The target is a transcriptional regulatory protein from Bacillota.

Target sequence: MIWMPEEIELVLVEDDPMVMAVNAEFVTRVGGFKITGRATSGREAVELVKSLRPRLTVLDIYLPDLDGLQVLKRIRLEDLPTDVIMITAAHDADTIQELRRLGVVDYIIKPFKFQRIARALAQYREYTEKMASRCTLDQGDLDSLWCRKSGDECRPEENVLPKGLRQVTLRQILAFLAQEKREVSAEEVAEGIGLARVTARRYLEYLEKNGKVWLESRYGTIGRPLNKYRLTERNRG

Starting nanobody binder, numbered sequentially along the chain: QLQLVESGGGLVQAGGSMRLSCAASRNIDFLTMGWHRQAPGKQRELVAKILDDLTKYADSVKGRFTISRDNTKNTVYLQMNSLKVEDTAVYYCAATLAGSLGRYWGQGTQVTVSS

This is the structural model for those sequences.
Amino acid sequence: MIWMPEEIELVLVEDDPMVMAVNAEFVTRVGGFKITGRATSGREAVELVKSLRPRLTVLDIYLPDLDGLQVLKRIRLEDLPTDVIMITAAHDADTIQELRRLGVVDYIIKPFKFQRIARALAQYREYTEKMASRCTLDQGDLDSLWCRKSGDECRPEENVLPKGLRQVTLRQILAFLAQEKREVSAEEVAEGIGLARVTARRYLEYLEKNGKVWLESRYGTIGRPLNKYRLTERNRG
Amino acid sequence: QLQLVESGGGLVQAGGSMRLSCAASRNIDFLTMGWHRQAPGKQRELVAKILDDLTKYADSVKGRFTISRDNTKNTVYLQMNSLKVEDTAVYYCAATLAGSLGRYWGQGTQVTVSS
């Protein structure tokens, strides 16, 4: 294991404890999700989503106090930023259209097997990765710098560097780190590629912020800790 | 691109009434529509929201303000009754996409309540 992506926090909403246990097992088996809450009623679901702010809520339409459609409407009224996968026995077009209008990302028709929910969760994870790369493609005021073109749009790390950083130098630093195959200090990077020390630190800060290098602080001399950097496994290019 | 245009603001005496309108450039049926306000030197605060037939109001305006919508005109209204000096603010129309993918704001309309 080289890279540990953040698990997607999830709330399950289901009033039947046996179904809850099965759904929780299914979610765990898929991997990449962390169940942060379990609600057995519609009112509890709304409160948990408000307090936990999960990225995803898996919501059964049949609940003892509020139906799941009403739970969804309350979530939307509160502007809670959770995505919703609905589990429903409803097949009618009016209900499906209402779910679409309320922005569910998927709906699973009962009865279902593991493969169906596994596919929904896997597609959601893939969707969130695509949205992350396209989050720089949102509305209106992005027209001027926009990466609205298909393909290479929204690659800001390649085309948008902080002022004072150059792509050629960045590539040289990455190549140096790859060749050294060990942790190095900003001073070592500066010497290795002919930069001022402060300039090398600026590039390394950028790379660390963007997840391309790991920062470790070490006490190797008297006084201040010495910051050391190395490539993450994802950045082997 | 969704555009929101507020109208109906102005000067009103305390105890009076005023109705704000927010015209949307696109269909608003699936959006959470709302009104926020910002008094000078203060943070913007929620006044009221509406989604379908569900509404939510700030405590400070409950019973005095009513939010409503006319989907055939893509318009949201805020009826403000029993106005107080502390209701003086710039009022903004807001629209939120389902799933909180983004929020759109109008440019605002000034409401001034004189004593």
């Amino acid at each position: 294991m080289i890279w540990m992506p953040e698990e997607i926090e999830l709330v399950l909403v289901e009033d039947d404890p046996m179904v809850m246990a099965v759904n929780a097992e299914f979610v765990t088996r898929v991997g990449g999700f962390k169940i942060t809450g379990r609600a057995t009623s519609g009112r509890e679901a709304v409160e948990l989503v408000k307090s936990l702010r999960p990225r995803l809520t898996v919501l059964d339409i049949y609940l003892p106090d509020l139906d799941g459609l009403q739970v969804l409407k309350r979530i939307r009224l509160e502007d809670l930023p959770t995505d919703v996968i609905m589990i429903t026995a409803a097949h009618d077009a009016d209900t499906i259209q209402e779910l679409r209008r309320l922005g569910v990302v998927d709906y699973i028709i009962k009865p279902f097997k593991f493969q169906r929910i596994a596919r929904a969760l896997a597609q959601y994870r893939e969707y969130t990765e695509k949205m992350a790369s396209r989050c720089t493609l949102d509305q209106g005021d992005l027209d001027s710098l926009w990466c609205r073109k298909s393909g290479d749009e929204c690659r800001p790390e390649e085309n948008v560097l902080p002022k004072g950083l150059r792509q050629v130098t960045l590539r040289q630093i990455l190549a140096f780190l790859a060749q050294e195959k060990r942790e190095v200090s900003a001073e070592e990077v500066a010497e290795g590629i002919g930069l001022a020390r402060v300039t090398a630190r600026r590039y390394l800060e950028y790379l660390e912020k963007n997840g391309k290098v790991w920062l470790e602080s070490r006490y190797g001399t008297i006084g201040r800790p010495l910051n050391k950097y190395r490539l993450t496994e994802r950045n082997r290019g | 691109q969704l555009q929101l245009v507020e109208s109906g603001g102005g000067l009103v005496q305390a105890g009076g009434s005023m109705r704000l309108s927010c015209a949307a450039s696109r269909n608003i049926d699936f959006l959470t529509m709302g009104w926020h306000r910002q008094a000078p030197g203060k943070q913007r605060e929620l006044v009221a929201k509406i989604l379908d037939d569900l509404t939510k109001y700030a405590d400070s305006v409950k019973g005095r303000f009513t939010i409503s919508r006319d989907n055939t005109k893509n318009t949201v209204y805020l009826q403000m009754n029993s106005l107080k000096v502390e209701d003086t603010a710039v009022y903004y129309c807001a629209a939120t996409l389902a799933g909180s993918l983004g929020r759109y704001w109008g440019q605002g309309t000034q409401v001034t309540v004189s004593s």

All structures and binding outcomes here are computed predictions, not measurements.

## Mutant 1

Is the D52I+T96H mutant a stronger binder than the starting design?

Prediction: No, it binds about as well. Binder Asp52 forms a salt bridge with target Lys73 but sits near the negative Glu98. Isoleucine removes both charge interactions and packs against Lys73, while binder His96 adds a hydrogen bond to target Asp79. Gains and losses may cancel. The starting design remains the incumbent, the best so far.

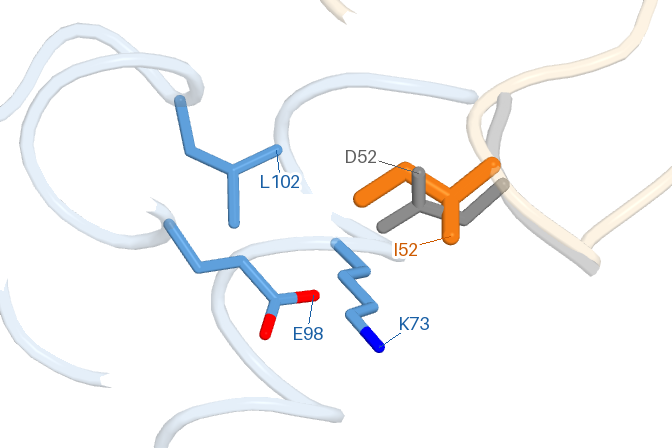
D52I near target Lys73, Glu98 and Leu102, with the old side chain gray, the new one orange and target residues blue. Throughout, dashed lines are the polar contacts of just the one model drawn; some don't hold up in repeat predictions, and the text doesn't count them.

## Mutant 2

How would you describe the impact of S100T+G102R+Y104L on binding?

Prediction: Positive, most likely. In the binder's CDR3 loop, positions 100 and 104 give up their contacts with target Asp79, Pro81 and Gln139, while Arg102 reaches target Leu142. The pose shifts, letting binder Leu101 meet target Asp79 and the backbone of binder Asp29 hydrogen-bond to target Arg101. The benefit may therefore be partly indirect. This mutant becomes the incumbent.

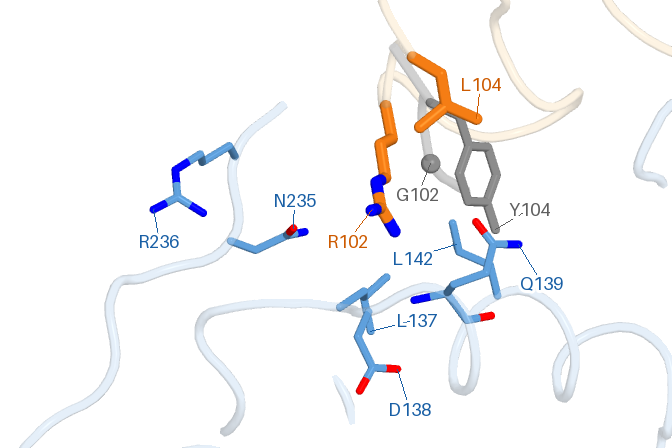
Y104L and G102R, with target residues including Gln139 and Leu142.

## Mutant 3

Would T96L+L101F strengthen how the binder grips the target?

Prediction: No, it greatly weakens the grip. In the incumbent, Thr96 grazes target Asp79, and Leu101 rests against target Asp79 and Pro81. A bulkier phenylalanine may fit poorly there, but the mutant has no reliable pose to inspect. Neither substitution is kept.

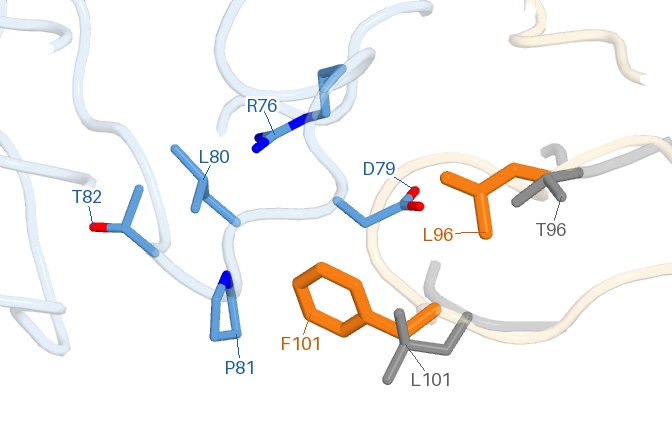
L101F and T96L, with target residues including Arg76, Asp79 and Pro81.

## Mutant 4

Would T32Y+L101F likely compromise the binder's hold on the target?

Prediction: Yes, probably severely. Binder Thr32, which only brushes target Arg76 and Leu77, becomes aromatic along with Leu101. No dependable pose emerges, so it is unclear whether either ring crowds the interface. The incumbent stands.

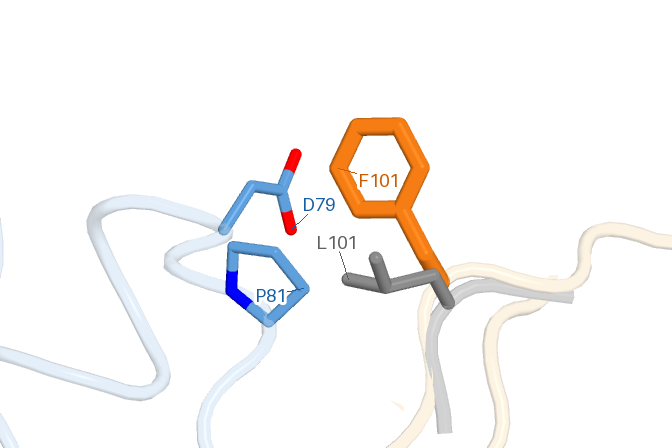
L101F with target Asp79 and Pro81.

## Mutant 5

Is the T32Y+K56L+L97V mutant a stronger binder?

Prediction: No, it is weaker. Binder Tyr32 packs against target Arg76 and Leu77, and Val97 against target Leu145. However, binder position 56 loses its salt bridge to target Glu78, and the pose shifts, parting binder Leu51 from Arg76. These losses may outweigh the new packing, and the mutant is dropped.

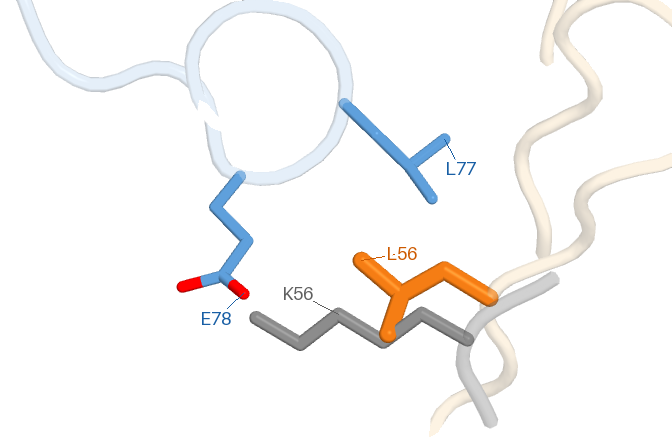
K56L with target Leu77 and Glu78.

## Mutant 6

What impact does K56L+T96L have on binding?

Prediction: Strongly negative, most likely. Leucine cannot replace the salt bridge from binder Lys56 to target Glu78, and position 96 loses its hydroxyl near target Asp79. Perhaps nothing in this incumbent compensates, though the mutant's placement is too uncertain to tell. The incumbent is unchanged.

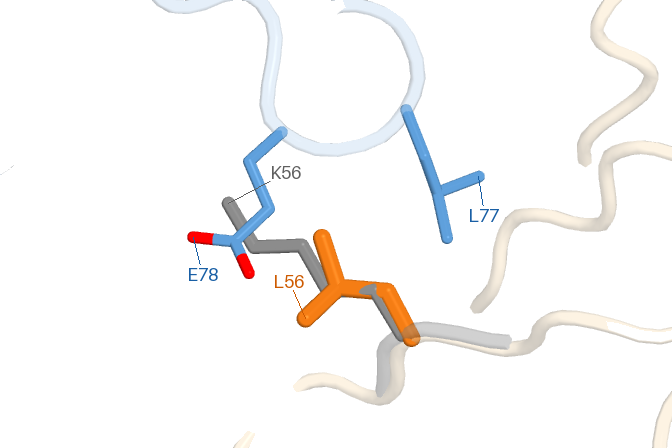
K56L shown with target Leu77 and Glu78.

## Mutant 7

Would L51M+T55M tighten the binder's grip?

Prediction: No, it loosens it sharply. In CDR2, binder Leu51 nestles among target Lys73, Arg76 and Leu102, while Thr55 only skims target Leu77. Replacing the well-packed leucine with flexible methionine seems the likelier problem, but no trustworthy pose confirms this. Both substitutions are discarded.

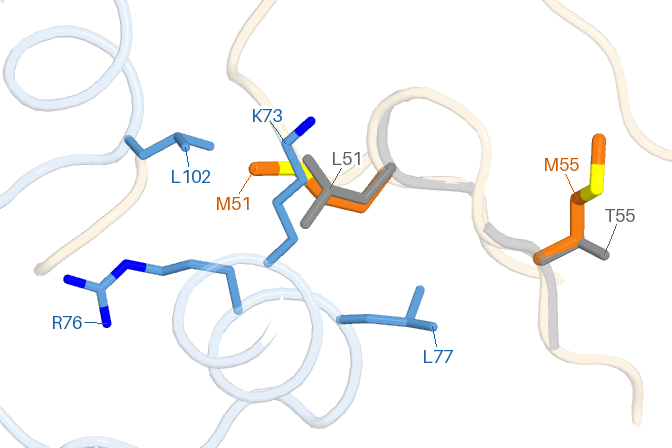
L51M and T55M with target Lys73, Arg76, Leu77 and Leu102.

## Mutant 8

Would K56L+T96L+L101F likely compromise the hold?

Prediction: Yes, very substantially. The binder gives up its salt bridge to target Glu78 and alters two side chains beside target Asp79. Like the pairs it combines, this set yields no credible pose, so no single cause can be assigned. The incumbent stays.

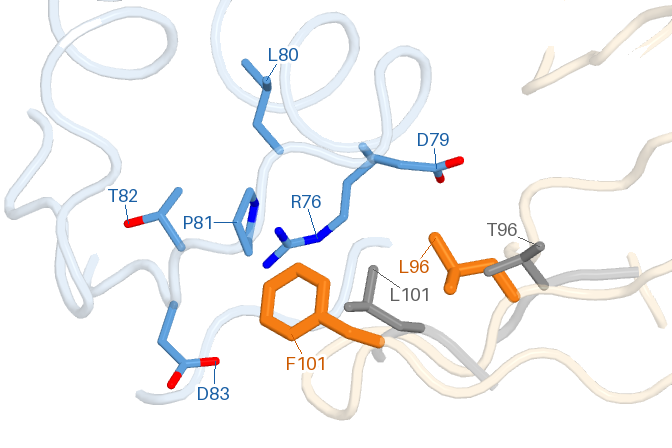
L101F and T96L, with target residues including Arg76, Asp79 and Pro81.

## Mutant 9

Does T32Y+L104Y make a stronger binder?

Prediction: Yes, stronger. The binder adopts a different pose. Where Thr32 made only glancing contact, Tyr32 lies against target Arg76 and hydrogen-bonds to its backbone and to target Asp79. A ring bearing a hydroxyl plausibly suits this charged patch. The restored binder Tyr104 has no lasting target contact, but an indirect contribution cannot be excluded. Both substitutions enter the incumbent.

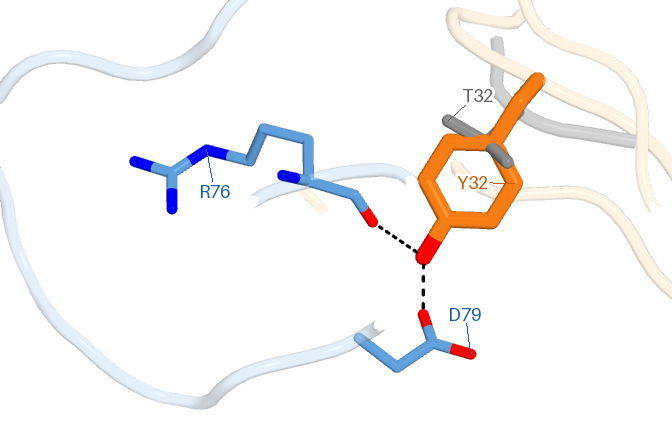
T32Y with target Arg76 and Asp79.

## Mutant 10

How would you describe the impact of K56L+T96L on this incumbent?

Prediction: Strongly positive, most likely. Binder Leu56 gives up lysine's salt bridge yet still packs against target Leu77 and Glu78, and Leu96 lightly touches target Arg76. As the pose shifts, binder Tyr32 gains contact with Leu77. This same pair fares badly in mutant 6, so its effect depends on the T32Y+L104Y background, perhaps because that pose allows better nonpolar packing around Leu77. This mutant becomes the incumbent.

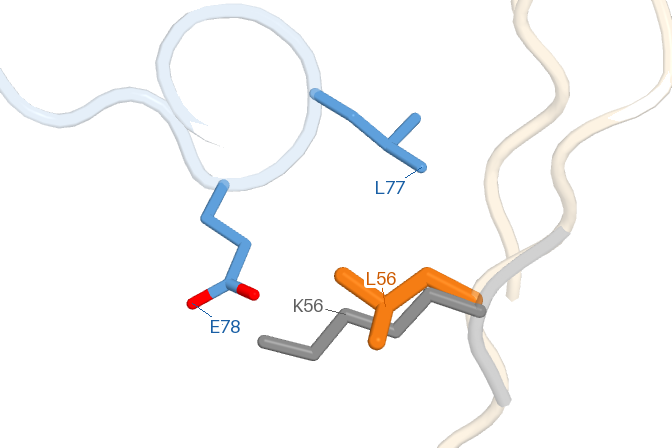
K56L beside target Leu77 and Glu78.

## Mutant 11

Would D29W+T55W+T100E strengthen the grip?

Prediction: No, it weakens it. Binder Asp29 forms a salt bridge with target Arg101, whereas tryptophan only packs there. Binder Trp55 and Glu100 make marginal contact with target Leu77 and Arg234, respectively, probably too little to repay the lost charge pair. The incumbent is retained.

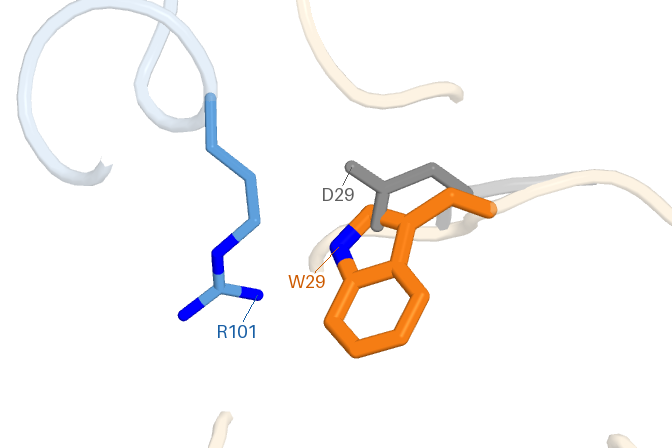
D29W with target Arg101.

## Mutant 12

Is L54E+T100L likely to compromise the binder's hold?

Prediction: Yes, severely. Binder Leu54 leans on target Lys73, while Thr100 has no stable partner. Glutamate might seem a natural match for lysine, but the leucine may be exploiting lysine's hydrocarbon stem. Without a reliable mutant pose, that remains conjecture. Neither substitution carries forward.

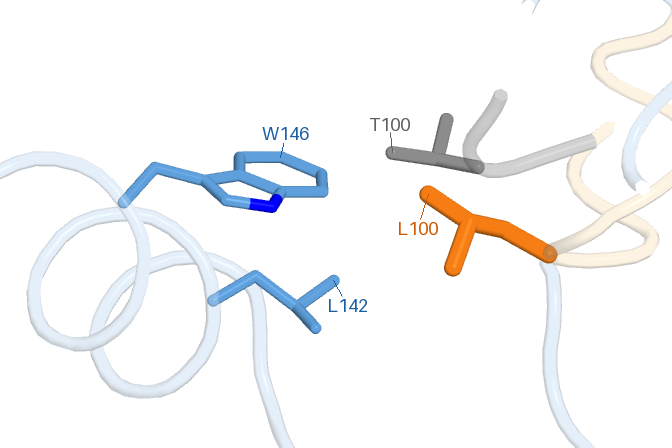
T100L with target Leu142 and Trp146.

## Mutant 13

Is the F30Q+L56N mutant a stronger binder?

Prediction: No, it is far weaker. Binder Phe30 scarcely reaches target Arg101, but Leu56 covers target Leu77 and Glu78. Polar amides may cost that packing or unsettle CDR1, although no convincing pose shows which. The incumbent holds.

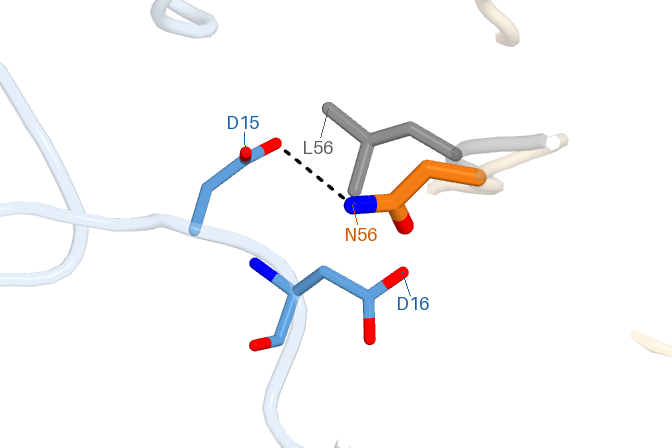
L56N with target Asp15 and Asp16.

## Mutant 14

What is the impact of L31D+L54N+R102H on binding?

Prediction: Very negative, most likely. Binder Leu31 sits against target Arg76, Arg101 and Leu102, and Leu54 against target Lys73, while binder Arg102 just grazes target Asn159. Making both leucines polar probably removes useful packing, but the mutant cannot be placed with confidence. It is set aside.

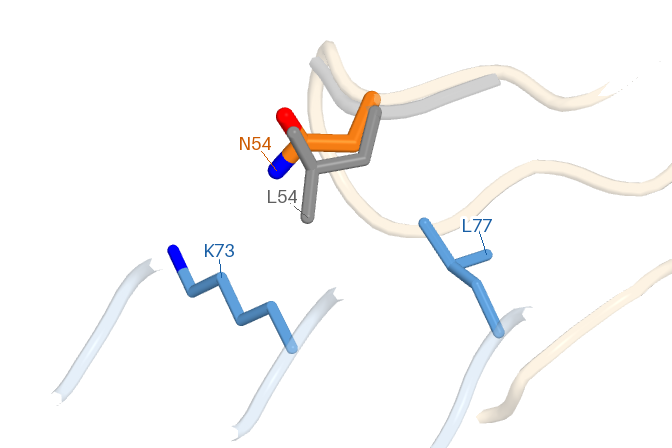
L54N with target Lys73 and Leu77.

## Mutant 15

Would Y32Q+L101F strengthen how the binder grips the target?

Prediction: No, the grip becomes much weaker. Binder Tyr32 spans target Arg76, Leu77 and Asp79, and Leu101 now contacts target Arg76 and Gly103. Glutamine lacks tyrosine's broad ring, but every mutant carrying Phe101 also fares badly, so either substitution could be responsible. No clear pose results, and the incumbent remains.

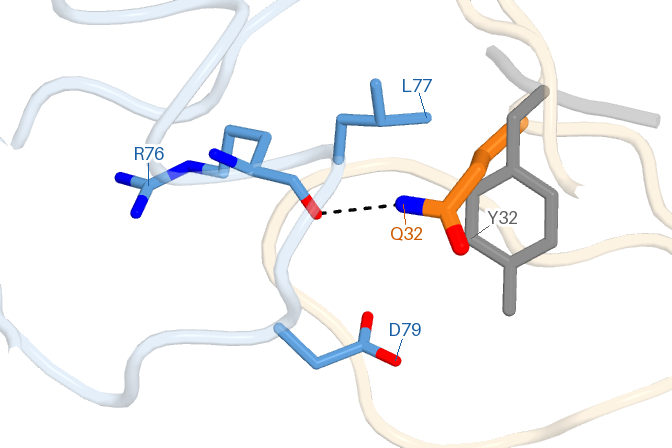
Y32Q with target Arg76, Leu77 and Asp79.

## Mutant 16

Would R26K+L96K likely compromise the hold on the target?

Prediction: Yes, greatly. Binder position 26 makes no consistent contact either way. Binder Lys96 gains a salt bridge to target Asp79, but the pose shifts and binder Leu31 loses target Arg101. Asp79 already pairs with the incumbent's Lys49 and Arg103, so another positive charge may add little while disturbing the packing. The mutant is not kept.

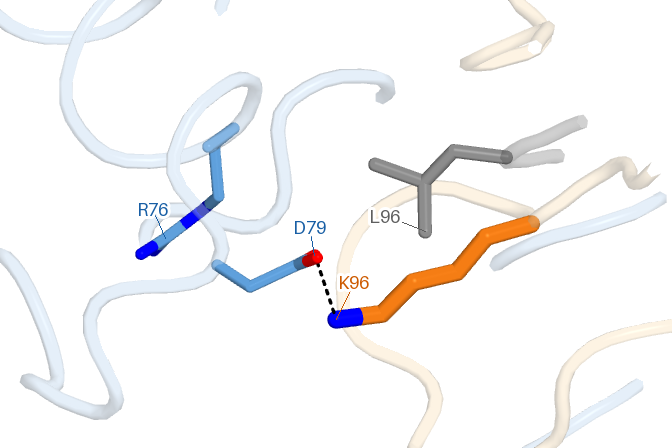
L96K with target Arg76 and Asp79.

## What this target wants

The best design is mutant 10, which carries T32Y+K56L+T96L+S100T+G102R and is predicted to bind far better than the start, with a confidently modelled interface.

Final sequence: QLQLVESGGGLVQAGGSMRLSCAASRNIDFLYMGWHRQAPGKQRELVAKILDDLTLYADSVKGRFTISRDNTKNTVYLQMNSLKVEDTAVYYCAALLAGTLRRYWGQGTQVTVSS

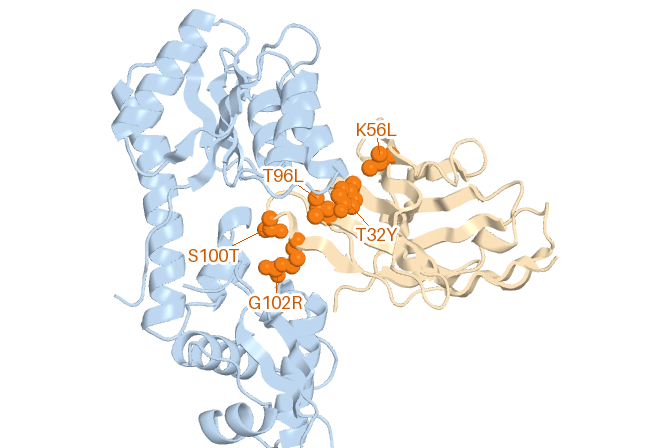
The final complex, with the target pale blue, the binder pale orange and side chains that differ from the start as orange spheres.

The predictions favor nonpolar packing against the target's helical surface at Lys73, Arg76, Leu77, Glu78, Arg101 and Leu102, supplied by binder leucines 31, 51, 54, 56 and 101. Binder Tyr32 adds both a ring and a hydrogen bond. Complementary charges complete the interface: binder Asp29 with target Arg101, binder Asp52 with target Lys73, and binder Lys49 and Arg103 with target Asp79.

Leucines at binder positions 56 and 96 are favored together only once T32Y+L104Y is in place. The predictions disfavor mutants that make the packing leucines polar, replace Asp29 or Tyr32, or introduce Met51, Lys96 or Phe101. Each of these substitutions appears alongside others, so its individual cost remains an inference.